The target was a DUF3850 domain-containing protein, of which the sequence used here may be a single domain. The site was a stretch of helix and the neighbouring loops, where acidic side chains lay among hydrophobic ones.

Target sequence: MFRLWGKIWKDNHLLKDTVICDDSEDTRTHKIFRGLESICYEMDLGNPIWLESTVRHFKKHGKARFYQDNFIEQIDFDYLEIQVIEEDDE

Starting nanobody (VHH) sequence: QVQLQESGGGLVQPGSSLRLSCAASGFDIDKNHMHWVRQAPGKGPEWVSIIYAKGGSTNYATSVKGRFSISRDNPSKTLYLQMNSLRPEDSAVYYCAREEPIFTPTRFPPDSIYRGQGTQVTVSS

Backbone model:
Amino acid sequence: MFRLWGKIWKDNHLLKDTVICDDSEDTRTHKIFRGLESICYEMDLGNPIWLESTVRHFKKHGKARFYQDNFIEQIDFDYLEIQVIEEDDE
Amino acid sequence: QVQLQESGGGLVQPGSSLRLSCAASGFDIDKNHMHWVRQAPGKGPEWVSIIYAKGGSTNYATSVKGRFSISRDNPSKTLYLQMNSLRPEDSAVYYCAREEPIFTPTRFPPDSIYRGQGTQVTVSS
């Protein structure tokens, strides 16, 4: 089962988190994007923009972080982080 | 075809109220995060408010919080911005906007959102 962990951070404290599960027949990339949409929906956030720095951080650390510059709306936290914590069985 | 058309702007005195409307076609506004953004002459775009697809919760820029109210009417596919206690610094072209879905592989619109042509609000004594 594919599982995506979404975390809200402020001042090095975890404010809240959620885990989205996806057992559908789909690609890993689609599941990441759909899971991010679901996390944002649960957390009353708009869909963040993937900037070049966001992609670079993901490639380097295996986690995507979304800061104020990634959101159209104002946010009251430092960043949203997503991380794949379970992959589909192949 | 997706279309957004703003209306309801005008010239008003400080302290007045206006209600902006945004007619949407080609999509369901309750299935999309919808925004109001504004742009004053010689300035970049400024985000004003969002109504989320989920349950219709809302958020506002600190500069308008307590004075502006975003709402929608799903049967008529119309988004609203109620603007109270208007100030000269609220003068701008106001746009309604739909977020592009993340699920689309690319964010092809150069501005990352889909918006209408705008409606002018001028607050002047």

Residues were numbered sequentially along each chain, not by an antibody scheme. Nothing was measured; all structures and effects on binding were predicted by a model.

In the starting design, the first lead, the binder's CDR2 lay against target Tyr41, Glu42, Asp44, Leu45 and Glu73. CDR1 touched target Gly46 and Ile72, framework Trp47 covered target Ile72 to Gln74, and CDR3 reached target Asn47 and the helix around Phe33.

Step 1, Ile50Leu/Lys54Gly, gave a binder predicted to be inferior to the current lead. In CDR2, Ile50 had rested against target Glu73, while Lys54 had touched target Tyr41 and held Glu42 by a salt bridge and a hydrogen bond to its backbone. Glycine has no side chain to do this, but the variant could not be placed reliably, and neither substitution could be blamed alone.

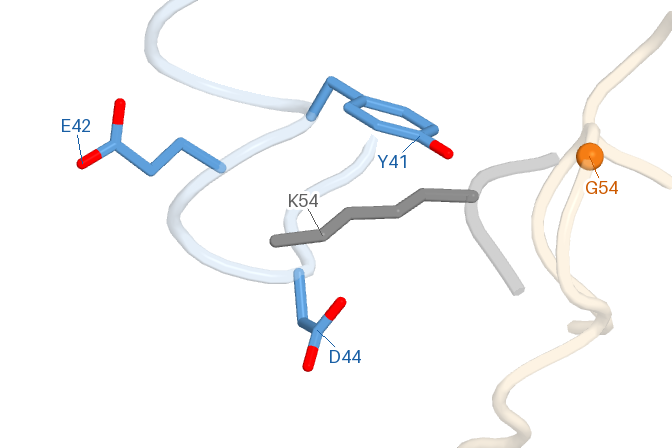
Lys54Gly, with the old side chain in gray, the new residue in orange, and target Tyr41, Glu42 and Asp44 in blue. In every panel, a dashed line is a polar contact in that particular model; the text goes by what most predictions agree on, which may be fewer bonds.

Step 2 evaluated Gly55Ala/Glu99Thr; the computed verdict was inconsequential. CDR2 position 55 had no steady contact before or after. In CDR3, Thr99 still reached target Asn47 and Ile72 and removed a negative charge near target Glu73. Any relief may have been offset elsewhere, since bonds to target Glu42, Glu73 and Gln74 were lost as some new packing appeared. The pair was not kept.

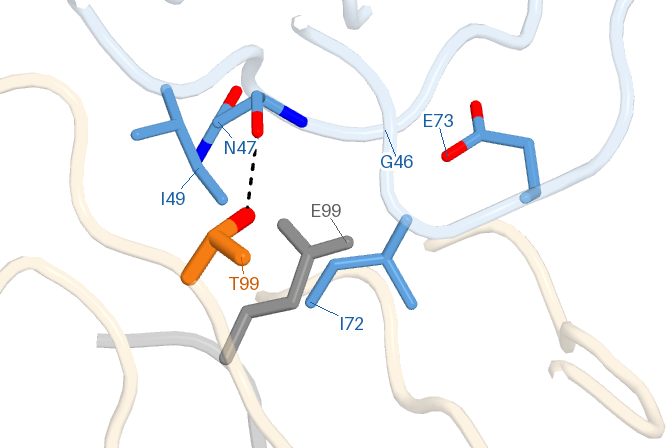
Glu99Thr with target Gly46, Asn47, Ile72 and Glu73.

In step 3, with Ile102Phe applied, predicted binding was reduced. Ile102 of CDR3 had nestled among target Phe33, Leu36, Glu37 and Asn47, its backbone hydrogen-bonded to Glu37. No dependable pose emerged for the variant, suggesting that this spot accommodated a branched aliphatic side chain better than a larger, rigid ring.

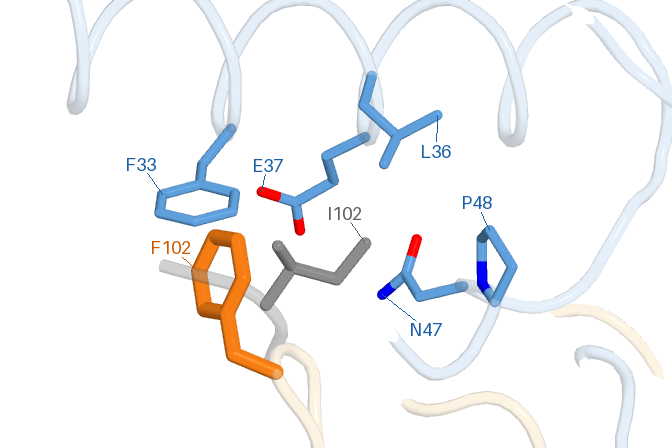
Ile102Phe with target Phe33, Leu36, Glu37 and Asn47.

Step 4 predicted that, should the binder carry Phe103Ile, its affinity would hold steady. This CDR3 phenylalanine had leaned on target His30, whereas isoleucine only grazed target Phe33 and Trp50. The salt bridge from binder Lys54 to target Glu42 also lapsed. Neither lost contact appeared essential, and the lead was unchanged.

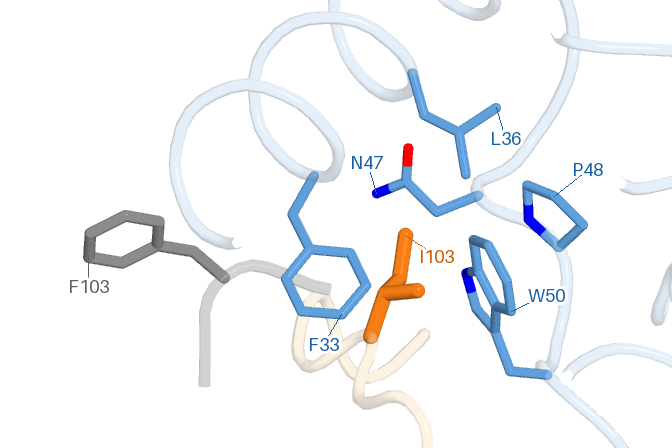
Phe103Ile near target Phe33 and Trp50, with the old binder laid onto the new pose.

Step 5, Ile113Phe, left the binder on par with the current lead in modelled binding. The larger CDR3 side chain turned a glancing touch on target Ile72 into proper packing, but binder Glu99 lost its own contact with Ile72. One contact seemed to have been traded for another, and Ile113 stayed.

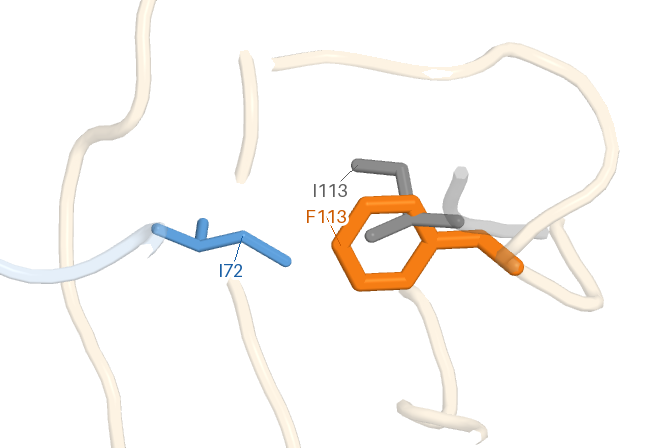
Ile113Phe beside target Ile72.

Step 6 examined Lys54Ile; the predicted effect was neutral. Isoleucine preserved the CDR2 contact with target Tyr41 while giving up both the salt bridge and the hydrogen bond to Glu42. Exposed salt bridges often yield little because water competes for both charges, so covering the tyrosine may have been the more useful job here. The lead retained Lys54.

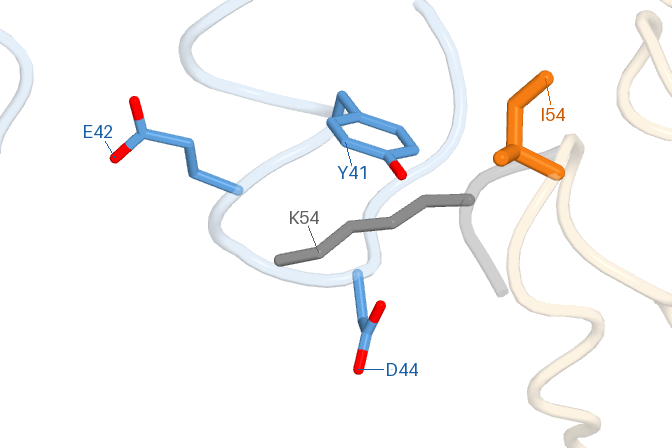
Lys54Ile with target Tyr41, Glu42 and Asp44.

With Pro101Phe/Arg107Tyr in step 7, computed binding was weakened. Both CDR3 residues had been peripheral, Pro101 brushing target Glu37 and Asn47, and Arg107 skimming target Asn47 to Ile49. Such light contacts did not explain the decline, and the variant's placement was uncertain. Losing proline's restraint on the loop was one possibility.

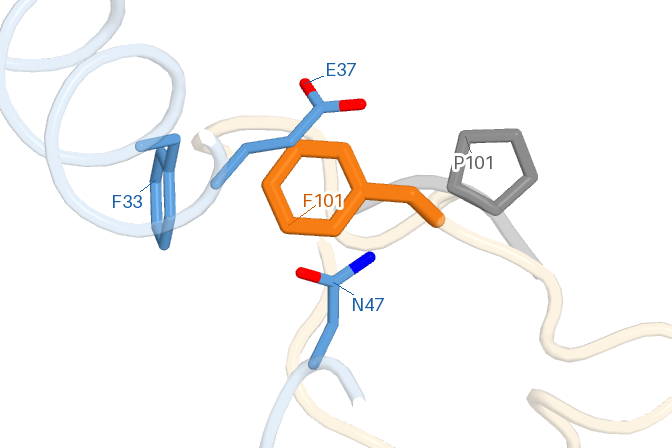
Pro101Phe with target Phe33, Glu37 and Asn47.

In step 8, a binder carrying Ala53Phe/Ser57Tyr was predicted to fall sharply in affinity. In CDR2, Ala53 had sat against target Tyr41 and Ser57 had hydrogen-bonded to target Asp44. The model found no convincing complex, plausibly because aromatic rings were too bulky where small residues had allowed a close approach.

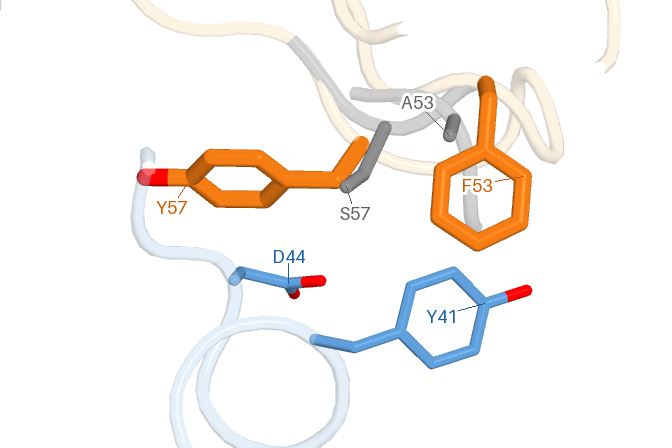
Ala53Phe/Ser57Tyr near target Tyr41 and Asp44, with the variant laid onto the earlier design's pose.

Step 9, His35Trp/Lys54Trp, made the binder far inferior to the current lead in predicted binding. His35 of CDR1 had contacted target Ile72, and Lys54 had engaged target Tyr41 and Glu42; the new contacts could not be established. Since isoleucine had been tolerated at position 54, tryptophan's bulk at either site seemed a likelier cause than the missing charge.

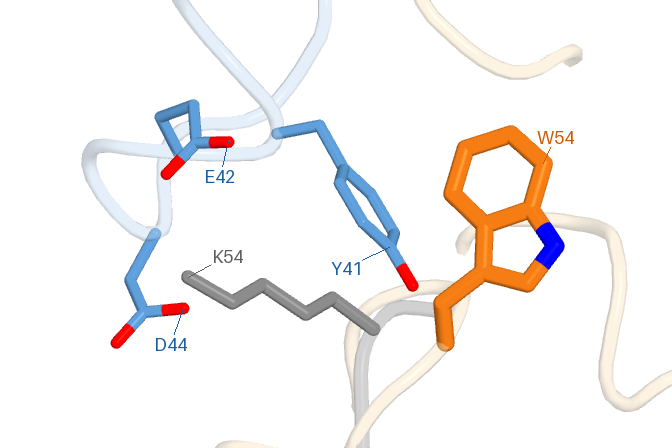
Lys54Trp near target Tyr41, Glu42 and Asp44, with the variant superimposed on the earlier design's pose.

Step 10 evaluated His33Asn; the computed verdict was strongly beneficial. The CDR1 histidine had simply lain against target Gly46, whereas asparagine formed a hydrogen bond to the backbone of target Leu45. Loops often leave backbone groups available for pairing, and a compact amide probably suited this one better than a ring did. This variant became the current lead.

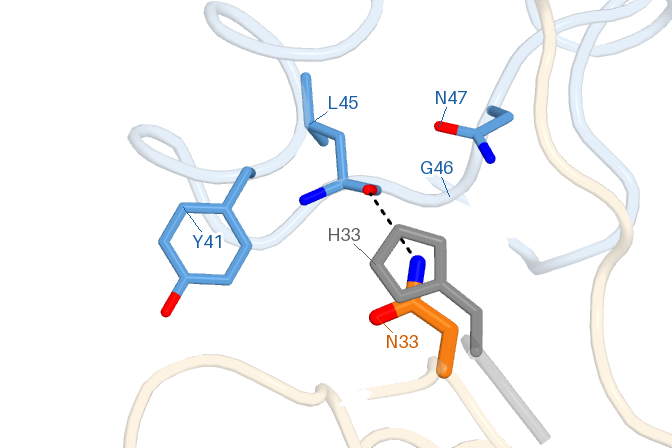
His33Asn with target Tyr41, Leu45, Gly46 and Asn47.

In step 11, with Tyr52Ile/Phe103Tyr applied, modelled binding was greatly reduced. Tyr52 of CDR2 had packed against target Asp44, Leu45 and Glu73 while hydrogen-bonding to Glu73 and the Asp44 backbone. Binder Phe103 touched target Phe33 in this lead. The variant had no trustworthy pose. Isoleucine lacks both the ring and the hydroxyl, which made position 52 the likelier cause, though it was not tested alone.

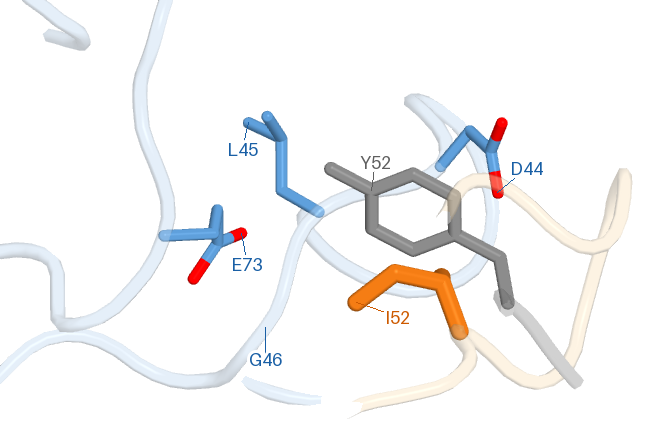
Tyr52Ile with target Asp44, Leu45, Gly46 and Glu73.

Step 12 predicted that, should the binder carry Ile50Arg/Pro105Thr, its affinity would drop steeply. Where Ile50 had rested on target Glu73, arginine formed salt bridges with target Asp44 and Glu73 and a hydrogen bond to the Asp44 backbone. CDR3 position 105 made no stable contact either way. However, the pose shifted: binder Tyr52 exchanged its hydrogen bonds to Asp44 and Glu73 for new interactions with target Tyr41 and Leu45, and binder Lys54 left Tyr41. The charge pairs apparently did not repay that rearrangement.

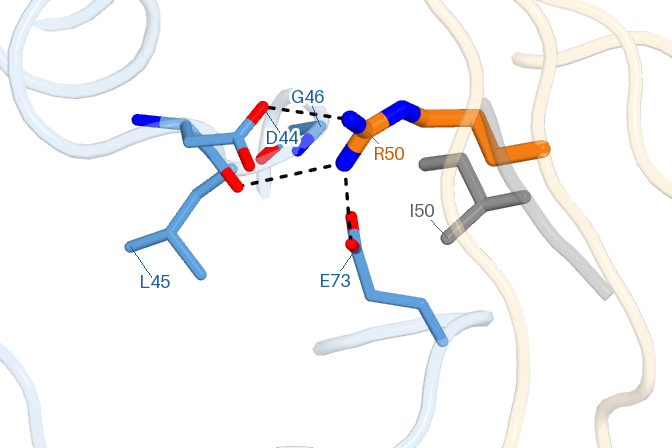
Ile50Arg with target Asp44, Leu45, Gly46 and Glu73.

Step 13, Ile50Phe, gave a binder expected to be far weaker than the current lead. The isoleucine against target Glu73 gave way to a ring, and the complex could no longer be modelled with confidence. Together with the leucine and arginine variants, this suggested a confined space that suited isoleucine's particular shape.

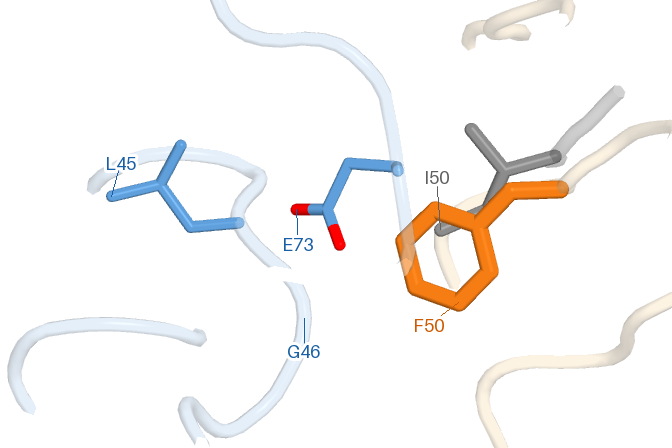
Ile50Phe with target Leu45, Gly46 and Glu73.

Step 14 examined Ser57Tyr alone; the predicted effect was severely detrimental. Serine had offered a short hydrogen bond to target Asp44, and no reliable pose was found with tyrosine, which carries its hydroxyl much farther from the backbone. A poor fit here could have accounted for step 8, although that did not clear Ala53Phe.

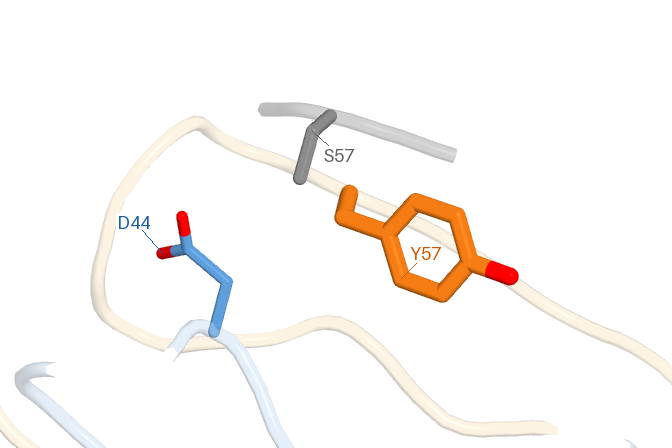
Ser57Tyr beside target Asp44.

With Asn59Gln/Glu99Met in step 15, computed binding was diminished. Gln59 in CDR2 preserved the hydrogen bond to the backbone of target Gln74. Met99 packed against target Asn47, Ile49 and Ile72 but lacked glutamate's hydrogen bond to the Asn47 backbone. Binder His35 gained contact with target Glu73, while binder Tyr52 and Thr62 lost their bonds to target Glu73 and Gln74, respectively. As in step 2, a variant that removed the apparent repulsion at position 99 brought no net gain.

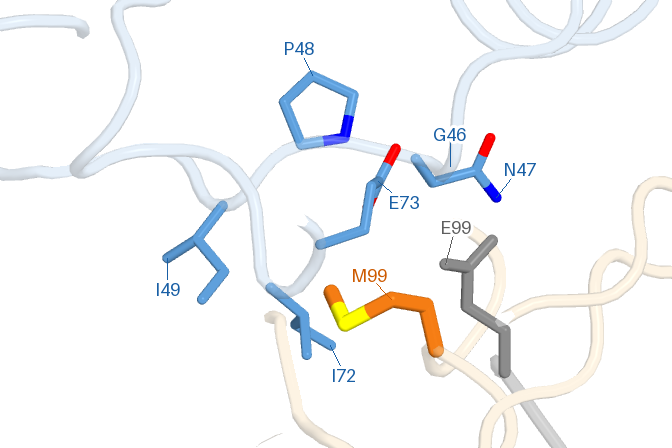
Glu99Met with target Asn47, Ile49, Ile72 and Glu73.

In step 16, a binder carrying Phe103Gly/Phe108Tyr was predicted to rise in affinity. Within CDR3, Gly103 kept only a trace of the former packing against target Phe33, and position 108 had no steady contact as either residue. The backbone of binder Ile102 regained its hydrogen bond to target Glu37. Glycine's flexibility may have let its neighbour settle, but the two substitutions were not separated. Both joined Asn33 in the current lead.

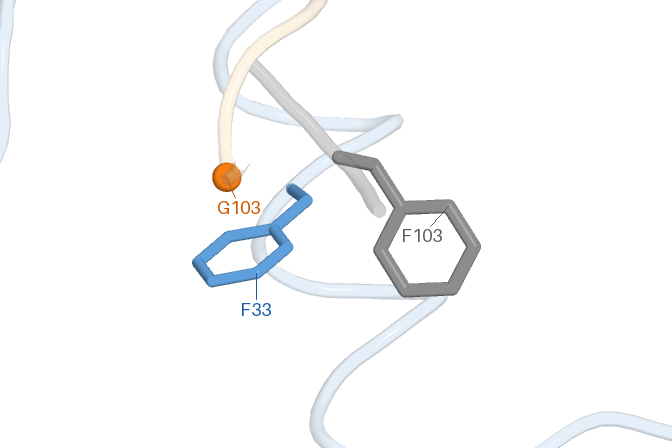
Phe103Gly near target Phe33, with the old binder laid onto the new pose.

Step 17, Tyr52Trp/Pro101Gln, left the binder far below the current lead in modelled binding. Tyr52 had again been hydrogen-bonded to target Glu73 and the Asp44 backbone, while Pro101 only brushed target Glu37. The variant's binding geometry was unresolved. Tryptophan is larger than tyrosine and has no hydroxyl, so it probably could not reproduce that link, though loss of the proline may also have mattered.

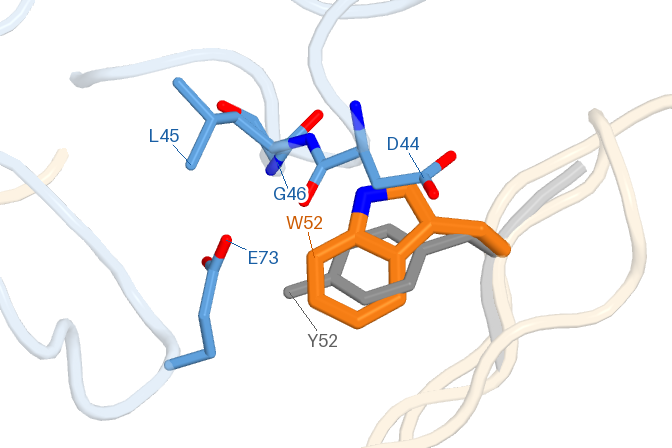
Tyr52Trp near target Asp44, Leu45 and Glu73, with the variant laid onto the earlier design's pose.

Step 18 evaluated Gly55Arg/Ser112Leu; the computed verdict was beneficial. Gly55 of CDR2 had made no lasting contact, but arginine lay along target Asp44, formed a salt bridge with it and hydrogen-bonded to the backbone of target Glu42. CDR3 position 112 stayed out of steady contact. Binder Asn33 recovered its bond to target Leu45, Tyr52 gained packing against target Glu73, and the backbone of binder Glu100 bonded to target Asn47. Binder Tyr52 and Lys54 lost their bonds to the target backbone. Arginine reaching an acidic patch from a free position was the plausible driver, although it was not isolated. Both substitutions were kept.

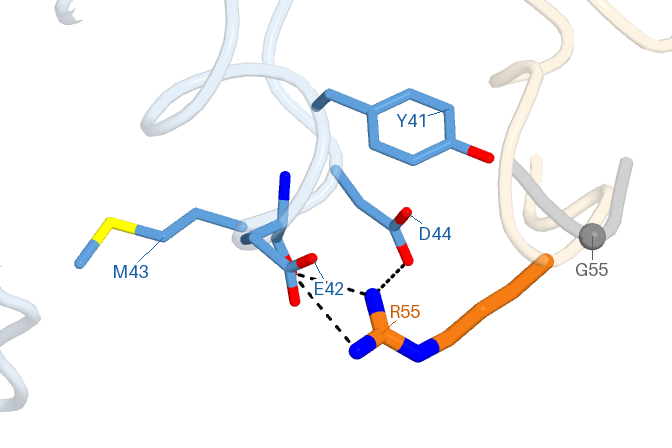
Gly55Arg with target Tyr41, Glu42, Met43 and Asp44.

The best design of the series carried His33Asn/Gly55Arg/Phe103Gly/Phe108Tyr/Ser112Leu and was predicted to bind far better than the start, with a confidently modelled interface.

Final sequence: QVQLQESGGGLVQPGSSLRLSCAASGFDIDKNNMHWVRQAPGKGPEWVSIIYAKRGSTNYATSVKGRFSISRDNPSKTLYLQMNSLRPEDSAVYYCAREEPIGTPTRYPPDLIYRGQGTQVTVSS

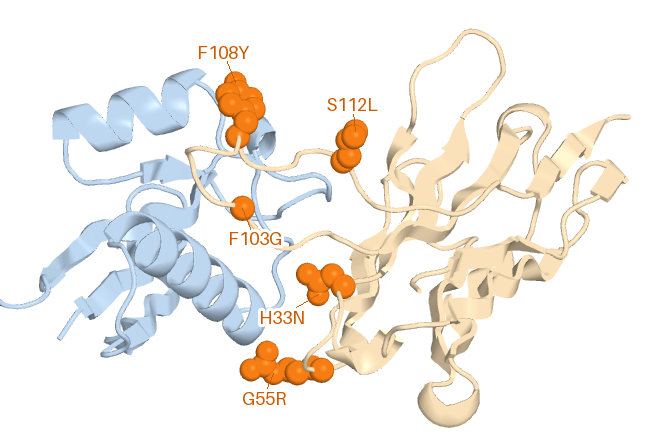
The whole final complex, with the target in pale blue, the binder in pale orange and the side chains that differ from the start as orange spheres.

Overall, the predictions favored a close polar fit to the target's Glu42 to Asn47 stretch and to Glu73. On the binder, this meant a small amide at position 33, the clearest single gain, along with isoleucine at 50, tyrosine's ring and hydroxyl at 52, and a short hydrogen-bonding serine at 57. Aliphatic Ile102 suited the target helix, while binder His35 and Trp47 covered the target's Ile72 to Gln74 loop, though Trp47 was never varied. Arginine at 55 and glycine at 103 were each favored as part of a pair. Position 54 accepted lysine or isoleucine against target Tyr41, and neither variant that replaced binder Glu99 improved on it.

The predictions disfavored new aromatic bulk at binder positions 50, 57 and 102, and every paired variant that replaced Tyr52 or Pro101. Added positive charge accompanied a gain at position 55, where the surrounding contacts largely survived, but a large loss at position 50, where the new salt bridges came with a displaced binder.